# Reshaping a minibinder against a putative pre-16S rRNA nuclease

The target is a putative pre-16S rRNA nuclease from Alphaproteobacteria. The site combines a helical face, running roughly from T121 to D156, with a neighbouring strand, I42 to P45. Our 76-residue binder meets it with its second and third helices.

Target sequence: MPSAIVPLEELQPLLRYRQRLLGLDLGSKTIGLALSDVERRIATPFETIRRSKFRDDAARLAKLIADFDVGALVIGLPLNMDGSLGPRAQATRAFARNLASLFATLPSGPGITFWDERLSTAAVTRFLIEQDASRARRAAIIDKMAAAYILQGALDRLARLADPERLS

Starting binder: QEFSEEFLEKVVKKFKKEYKKLKKKNPDSAYDEFLLFFFLFFFELFLALGEKISDESIFKFWEKVMIRMKEFIESQ

Here is the predicted structure of the unmutated complex.
């Protein structure tokens, strides 16, 4: 299946047995990354890419996708609270479209989906952290942790979709 | 250098107690509130120990605690 941007609800049929998901927290200077386990239950902070040219960043992602058998990317979508697209959300969508176009030339590229950060506490958590925004050391880890929070929300949603009668 | 099993058990016990309170108060939001509490705990843990302990060690501890809590929550 070529790489495509799909709704989260359509992701599960595209995933092969024991493929991982990769969560992305896209910033202007960095991309925070988190990885799921092979059962897609737990998200863990992984690493941070310092952004450069798009093709270099995409190559770094492509290597991680291959090394960890990643079936889909979950990209946090930082919508305004009223649901409108701000500059960050517009940039996030543009980045995803560029990845999808590049990965579509591959015979087996990952799916790409967005996680609406308003659907979980991720938006509240990021807001609170950004309000206390003075320490560079804290900034160095926040991207990875935010990516894990985003990915965990998506993993939990996928699990509920697979078993809609299960209660949390 | 690495978190002890004693500390892991202590932290897991604290999270289990907190989750039980959250579930009793509002079962529909308990997991989401737990997840927020989990994230804030690890954020504070990183701020307190991040210069003394490697990121990898903190992330391994994150995973261990979450595994234990997922097992607990699913057994409820």
């Amino acid at each position: 299946m070529p790489s495509a941007i799909v709704p989260l609800e359509e992701l599960q049929p595209l995933l092969r047995y024991r493929q991982r998901l990769l969560g992305l927290d896209l910033g202007s200077k960095t991309i925070g990354l988190a990885l799921s386990d092979v059962e897609r239950r737990i998200a863990t902070p992984f690493e941070t890419i310092r952004r450069s040219k798009f093709r270099d960043d995409a190559a770094r992602l492509a290597k991680l996708i291959a090394d960890f058998d990643v079936g889909a990317l979950v990209i946090g979508l930082p919508l305004n609270m009223d649901g409108s697209l701000g500059p960050r959300a517009q940039a996030t969508r543009a980045f995803a479209r560029n990845l999808a176009s590049l990965f579509a030339t591959l015979p087996s590229g990952p799916g790409i989906t967005f996680w609406d950060e308003r659907l979980s506490t991720a938006a509240v958590t990021r807001f609170l952290i950004e309000q206390d925004a003075s320490r560079a050391r804290r900034a160095a880890i926040i991207d990875k942790m935010a990516a894990a929070y985003i990915l965990q929300g998506a993993l939990d949603r996928l699990a509920r979709l697979a078993d809609p009668e299960r209660l949390s | 250098q690495e978190f002890s099993e004693e500390f892991l058990e202590k932290v897991v016990k604290k999270f289990k107690k907190e989750y039980k309170k959250l579930k009793k108060k509002n079962p529909d939001s308990a997991y989401d509130e737990f997840l927020l509490f989990f994230f804030l705990f690890f954020f504070e843990l990183f701020l307190a120990l991040g210069e003394k302990i490697s990121d990898e060690s903190i992330f391994k501890f994150w995973e261990k605690v979450m595994i234990r809590m997922k097992e607990f929550i699913e057994s409820q």

All structures and binding effects here are computed predictions, not measurements. Each mutant is built on the best design so far and compared with it. Replacements are always in the binder, and the residues they contact belong to the target.

## L35F and F59Y

L35 packs against the target's Y149 and Q152, and F59 against P45, I141 and K144. Together, L35F and F59Y weaken predicted binding. F35 keeps the same partners, while Y59 retains P45 and hydrogen-bonds to K144 but leaves I141. That trade may be unfavourable, though either replacement could be responsible.

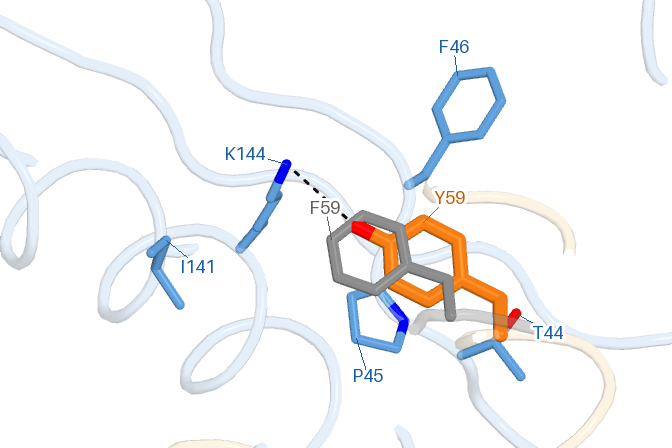
F59Y beside target P45, I141 and K144, with the old side chain gray, the new one orange and target residues blue. Only one of the repeated predictions is pictured each time, with dashes for its possible hydrogen bonds; the text follows the consensus of the predictions, so the two can differ.

## L35K and E71D

L35 again starts against Y149 and Q152, while E71 has no stable partner. With L35K and E71D, predicted affinity rises. K35 forms a salt bridge to the target's D156, and D71 to its R41. Matching these charges probably outweighs the lost packing, and both replacements carry forward.

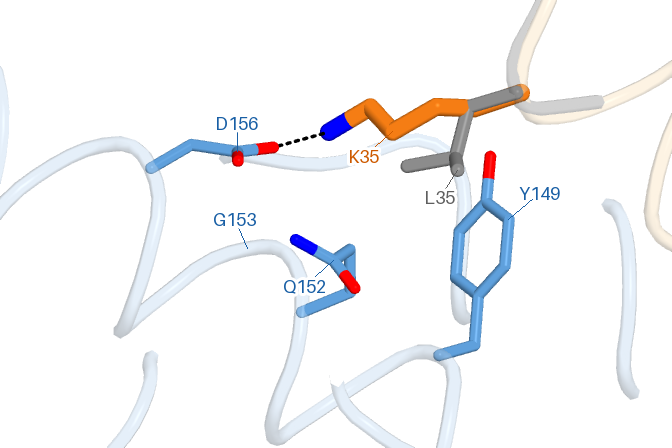
L35K with target Y149, Q152 and D156.

## L36G and E74Y

L36 only grazes the target's Y149, whereas E74 makes salt bridges with R41 and R166. When you put in L36G and E74Y, predicted affinity roughly holds. G36 contributes little contact and Y74 lies against R166, perhaps making up for the lost charge pairs. Neither is kept.

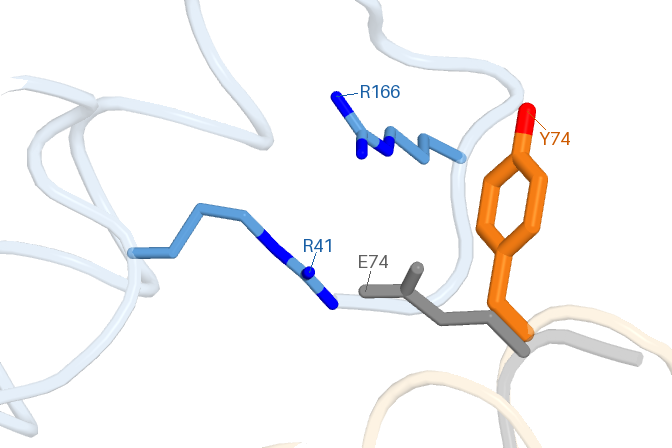
E74Y with target R41 and R166.

## F42I and E63D

F42 brushes the target's M145, and E63 brushes D37, I42 and T44. F42I and E63D greatly weaken predicted binding. The isoleucine still skims M145 and D63 gains a hydrogen bond to T44, so the contacts do not explain the drop.

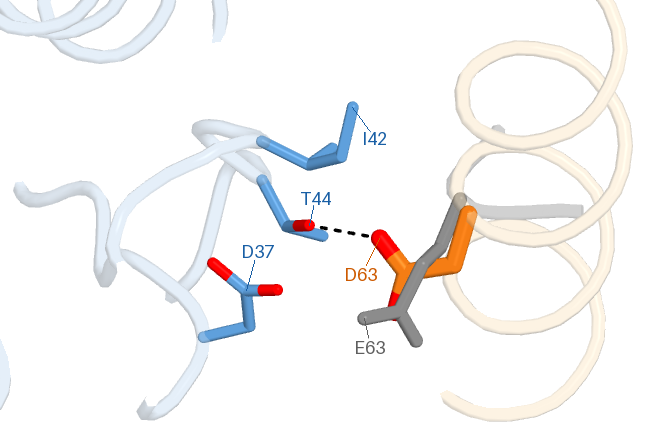
E63D with target D37, I42 and T44.

## F59D and I67S

F59 rests on the target's T44, P45 and K144, and I67 on its I42. With F59D and I67S, computed affinity falls. D59 keeps only T44, and S67 scarcely reaches R41 and I42. Small polar side chains probably cover this largely nonpolar strand poorly.

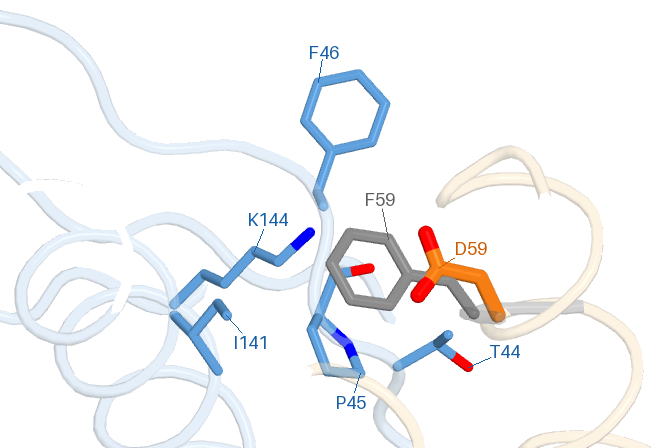
F59D with target T44, P45 and K144.

## L47P and E51Q

L47 has no lasting contact, and E51 just reaches the target's R137. Put in L47P and E51Q, and predicted affinity drops sharply. The binder shifts: Q51 skims T48, the salt bridge from D55 to target K144 breaks, and binder E33 approaches the like-charged E130. P47 has no steady partner, but may distort the second helix.

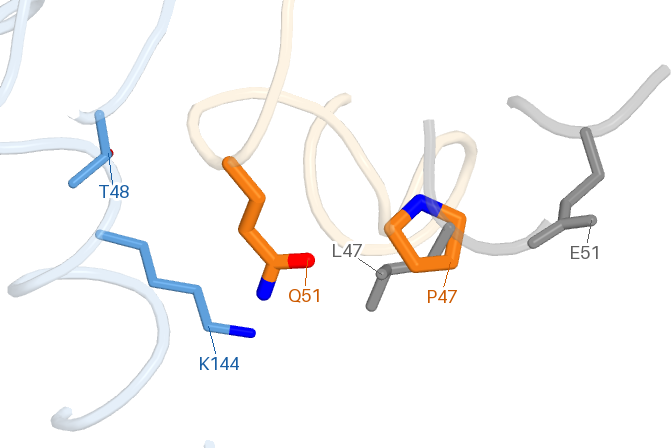
E51Q and L47P with target T48 and K144, the old binder laid onto the new pose.

## K35Y, W62V and E63H

K35 pairs with the target's D156, and E63 lightly touches the strand. W62 hydrogen-bonds to the A43 backbone and packs against T44, P45, M145 and A148. K35Y, W62V and E63H severely weaken predicted binding, leaving no reliable placement. Losing a tryptophan that spans strand and helix is a plausible cause, though it is not isolated.

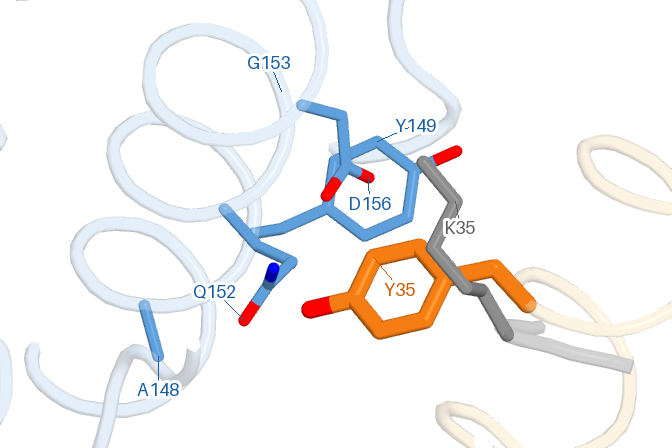
K35Y with target Y149, Q152 and D156.

## L36E, F39Q and L47Y

F39 packs on the target's Y149, L36 grazes it, and L47 has no steady partner. With L36E, F39Q and L47Y, predicted affinity falls steeply, and the binder cannot be placed with confidence. I suspect that polar residues at 36 and 39 suit the hydrophobic helical face badly.

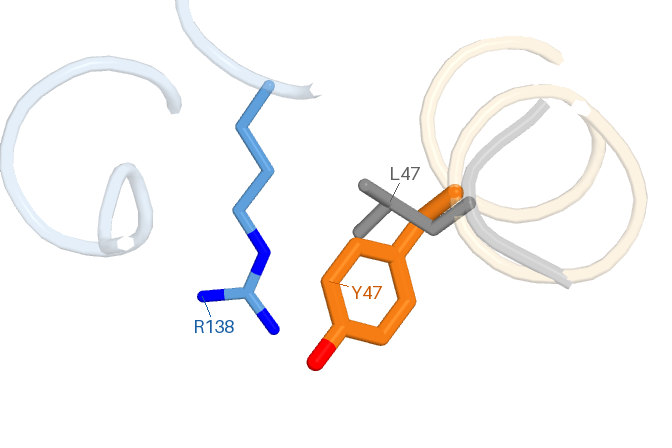
L47Y with target R138, the mutant laid onto the earlier design's pose.

## F59D and W62F

F59 covers the target's T44, P45 and K144, beside W62 in its site between strand and helix. When you introduce F59D and W62F, modelled affinity falls. D59 now pairs with K144 but leaves P45. F62, lacking the indole NH, loses the A43 hydrogen bond, along with packing on A148. The new salt bridge apparently cannot repay these losses.

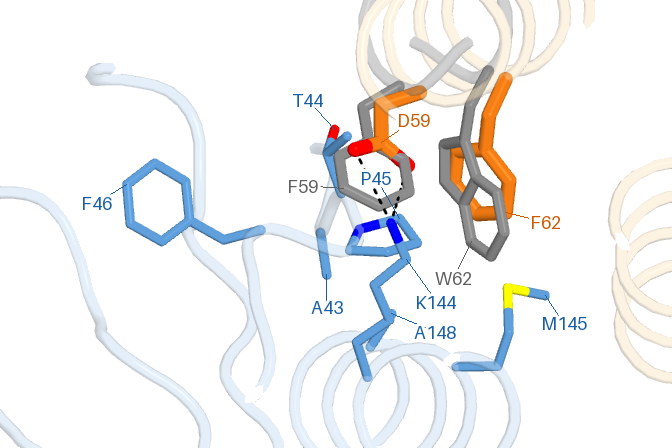
W62F and F59D with target A43, P45, K144 and A148.

## F39L and K70L

F39 contacts the target's Y149, while K70 packs on I42 and pairs with D156. F39L and K70L leave predicted binding about as it is. L39 reaches T125, M145 and Y149, and L70 lies against R41 and I42. Added packing may offset the missing salt bridge. Neither is kept.

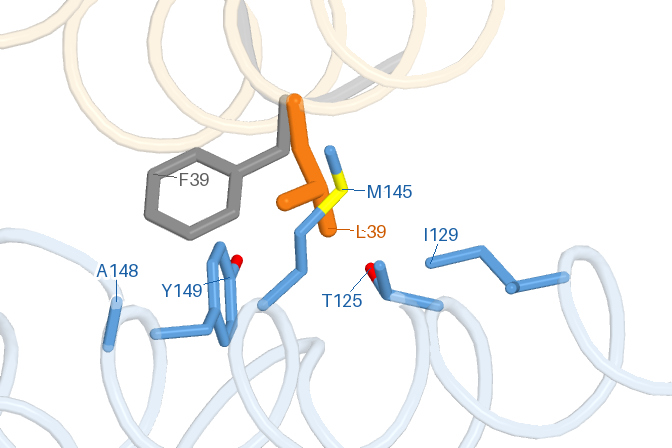
F39L with target T125, M145 and Y149.

## F46A and E51D

The binder's F46 packs on the target's I141, and E51 skims R137. With F46A and E51D, predicted affinity rises. A46 keeps I141 and makes a backbone hydrogen bond to R138, while D51 pairs with R137. Binder G50 and D55 also engage R138, suggesting that shorter side chains let this basic stretch approach. Both carry forward.

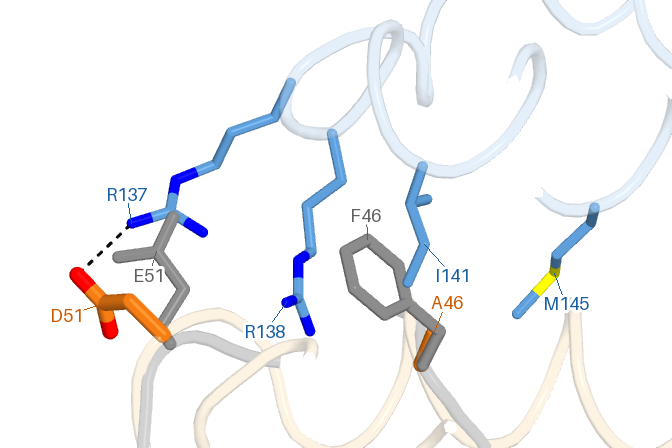
F46A and E51D with target R137, R138 and I141.

## L36V and F59P

L36 brushes the target's T121, T125 and Y149, and F59 packs on its P45, F46, I141 and K144. Put in L36V and F59P, and computed affinity rises. V36 settles on T121, P59 retains P45 and I141, and binder I58 gains I141, although D55 loses its salt bridge to K144. Compact nonpolar side chains may let the helices seat better. Both are kept.

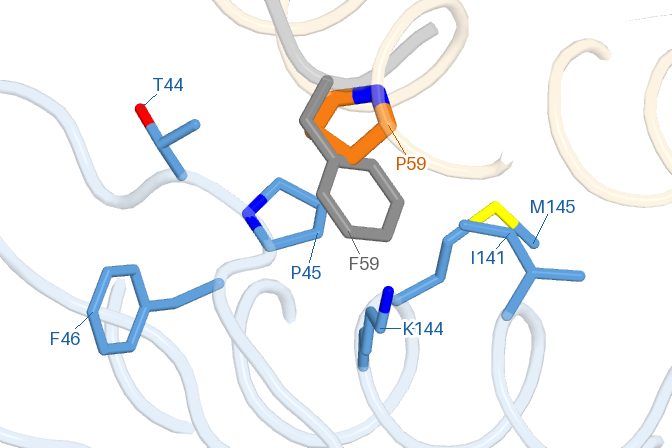
F59P with target P45, F46, I141 and K144.

## Y19R and F43Y

Y19, in the first helix, has no steady target contact, while F43 packs against T125, I129 and I142. Y19R and F43Y greatly weaken predicted binding, and no dependable pose emerges. The added hydroxyl may be unwelcome in that greasy patch, or R19 may disturb the binder's fold.

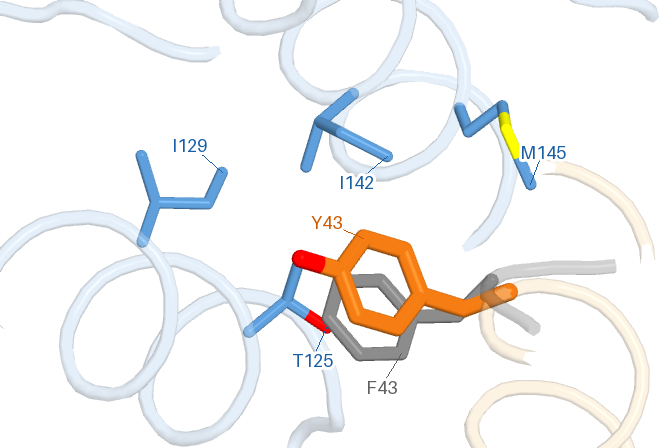
F43Y with target T125, I129 and I142.

## L47E, D55Q and E63H

L47 lies against the target's R135 and R138, D55 grazes I141 and K144, and E63 packs on and hydrogen-bonds to T44. With L47E, D55Q and E63H, predicted affinity rises. E47 only skims R135, but Q55 packs on I141 and hydrogen-bonds to K144, and H63 adds I42 while keeping the T44 bond. Binder F39 moves onto V124 and F127. Combining packing with hydrogen bonding probably helps, and all three carry forward.

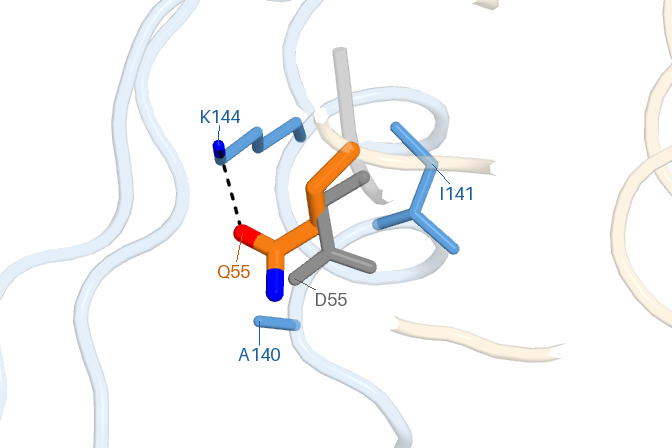
D55Q with target A140, I141 and K144.

## Y31N, F43I and Q55E

Y31 packs on and hydrogen-bonds to the target's D156, F43 contacts F127, Q131 and I142, and Q55 holds I141 and K144. When you put in Y31N, F43I and Q55E, predicted affinity stays about level. N31 loses D156 and I43 loses Q131, but E55 gains a salt bridge to K144 and a hydrogen bond to the I141 backbone. These changes may cancel, and none is kept.

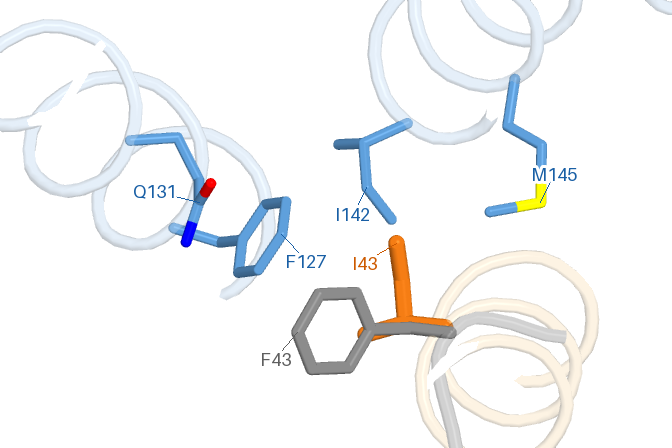
F43I with target F127, Q131 and I142.

## Y31H and D71Q

Y31 sits on the target's D156, and D71 pairs with R41. Y31H and D71Q weaken predicted binding. H31 keeps the hydrogen bond without the packing, while neutral Q71 has no steady partner. The lost salt bridge likely contributes.

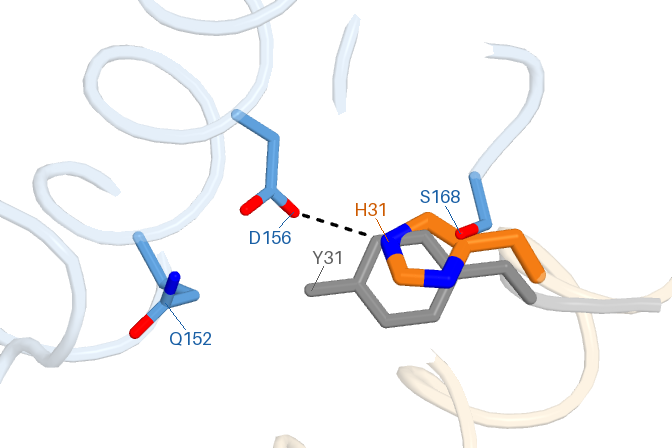
Y31H with target Q152 and D156.

## F39A, F43W and A46L

F39 now spans the target's V124, F127, L128, M145 and Y149. F43 covers F127, Q131 and I142, and A46 brushes I141, I142 and M145. With F39A, F43W and A46L, computed affinity falls sharply. A39 retains only Y149, W43 moves to L128, and L46 meets R138, I141 and M145. Extra bulk nearby apparently cannot fill the space F39 leaves.

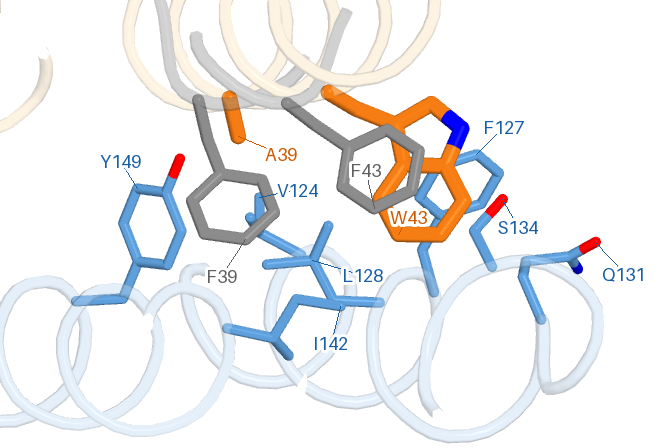
F43W and F39A with target V124, F127, L128 and Y149.

## Y31A and F42L

Y31 holds the target's D156, and F42 packs on M145. Put in Y31A and F42L, and predicted affinity drops steeply. A31 loses its partner, L42 scarcely reaches M145, and binder F39 slips off F127 and L128. Since the Y31N mutant gave up D156 with little net change, I suspect position 42, though neither replacement is isolated.

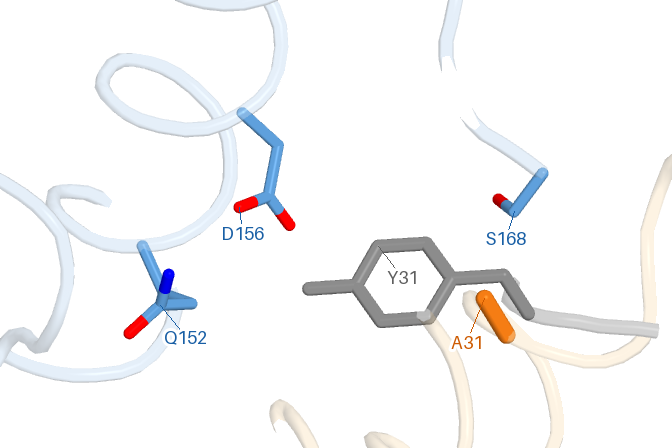
Y31A with target Q152 and D156.

## The resulting design

The best design overall carries L35K, L36V, F46A, L47E, E51D, D55Q, F59P, E63H and E71D. It is predicted to bind far better than the starting binder, with a confidently modelled interface.

Final binder: QEFSEEFLEKVVKKFKKEYKKLKKKNPDSAYDEFKVFFFLFFFELAEALGDKISQESIPKFWHKVMIRMKDFIESQ

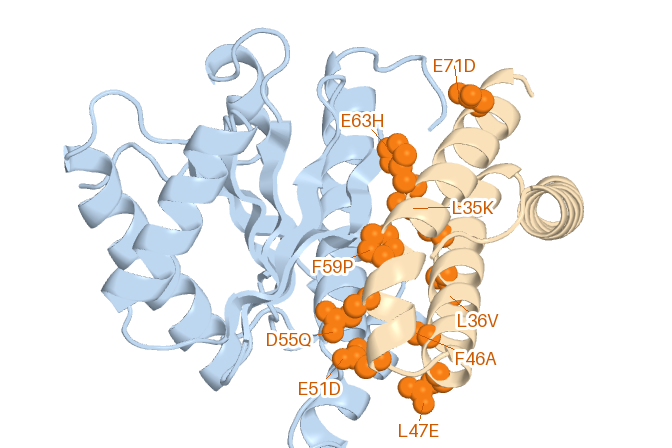
The final complex, with the target pale blue, the binder pale orange and side chains that differ from the start as orange spheres.

## What this target wants

The predictions favor a hydrophobic centre. Binder F39 and F43 cover the target's helical face around F127 and I142, and mutants with leucine at 39 or isoleucine at 43 hold level. F42 sits on M145, while W62 links that helix to the strand and hydrogen-bonds to the A43 backbone. M66 and I67 cover the target's I42. Compact residues suit binder positions 36, 46 and 59.

Around this centre, the models favor complementary polar groups: Y31, K35 and K70 toward the target's D156, acids at 71 and 74 toward R41, Q55 toward K144, H63 toward T44, and D51 toward the backbone of A140 and I141.

They argue against polar or tiny residues at 39, tyrosine at 43, proline at 47, aspartate at 59, and replacing F42 or W62 with smaller side chains. Every replacement came with others, so these preferences remain inferences from combinations.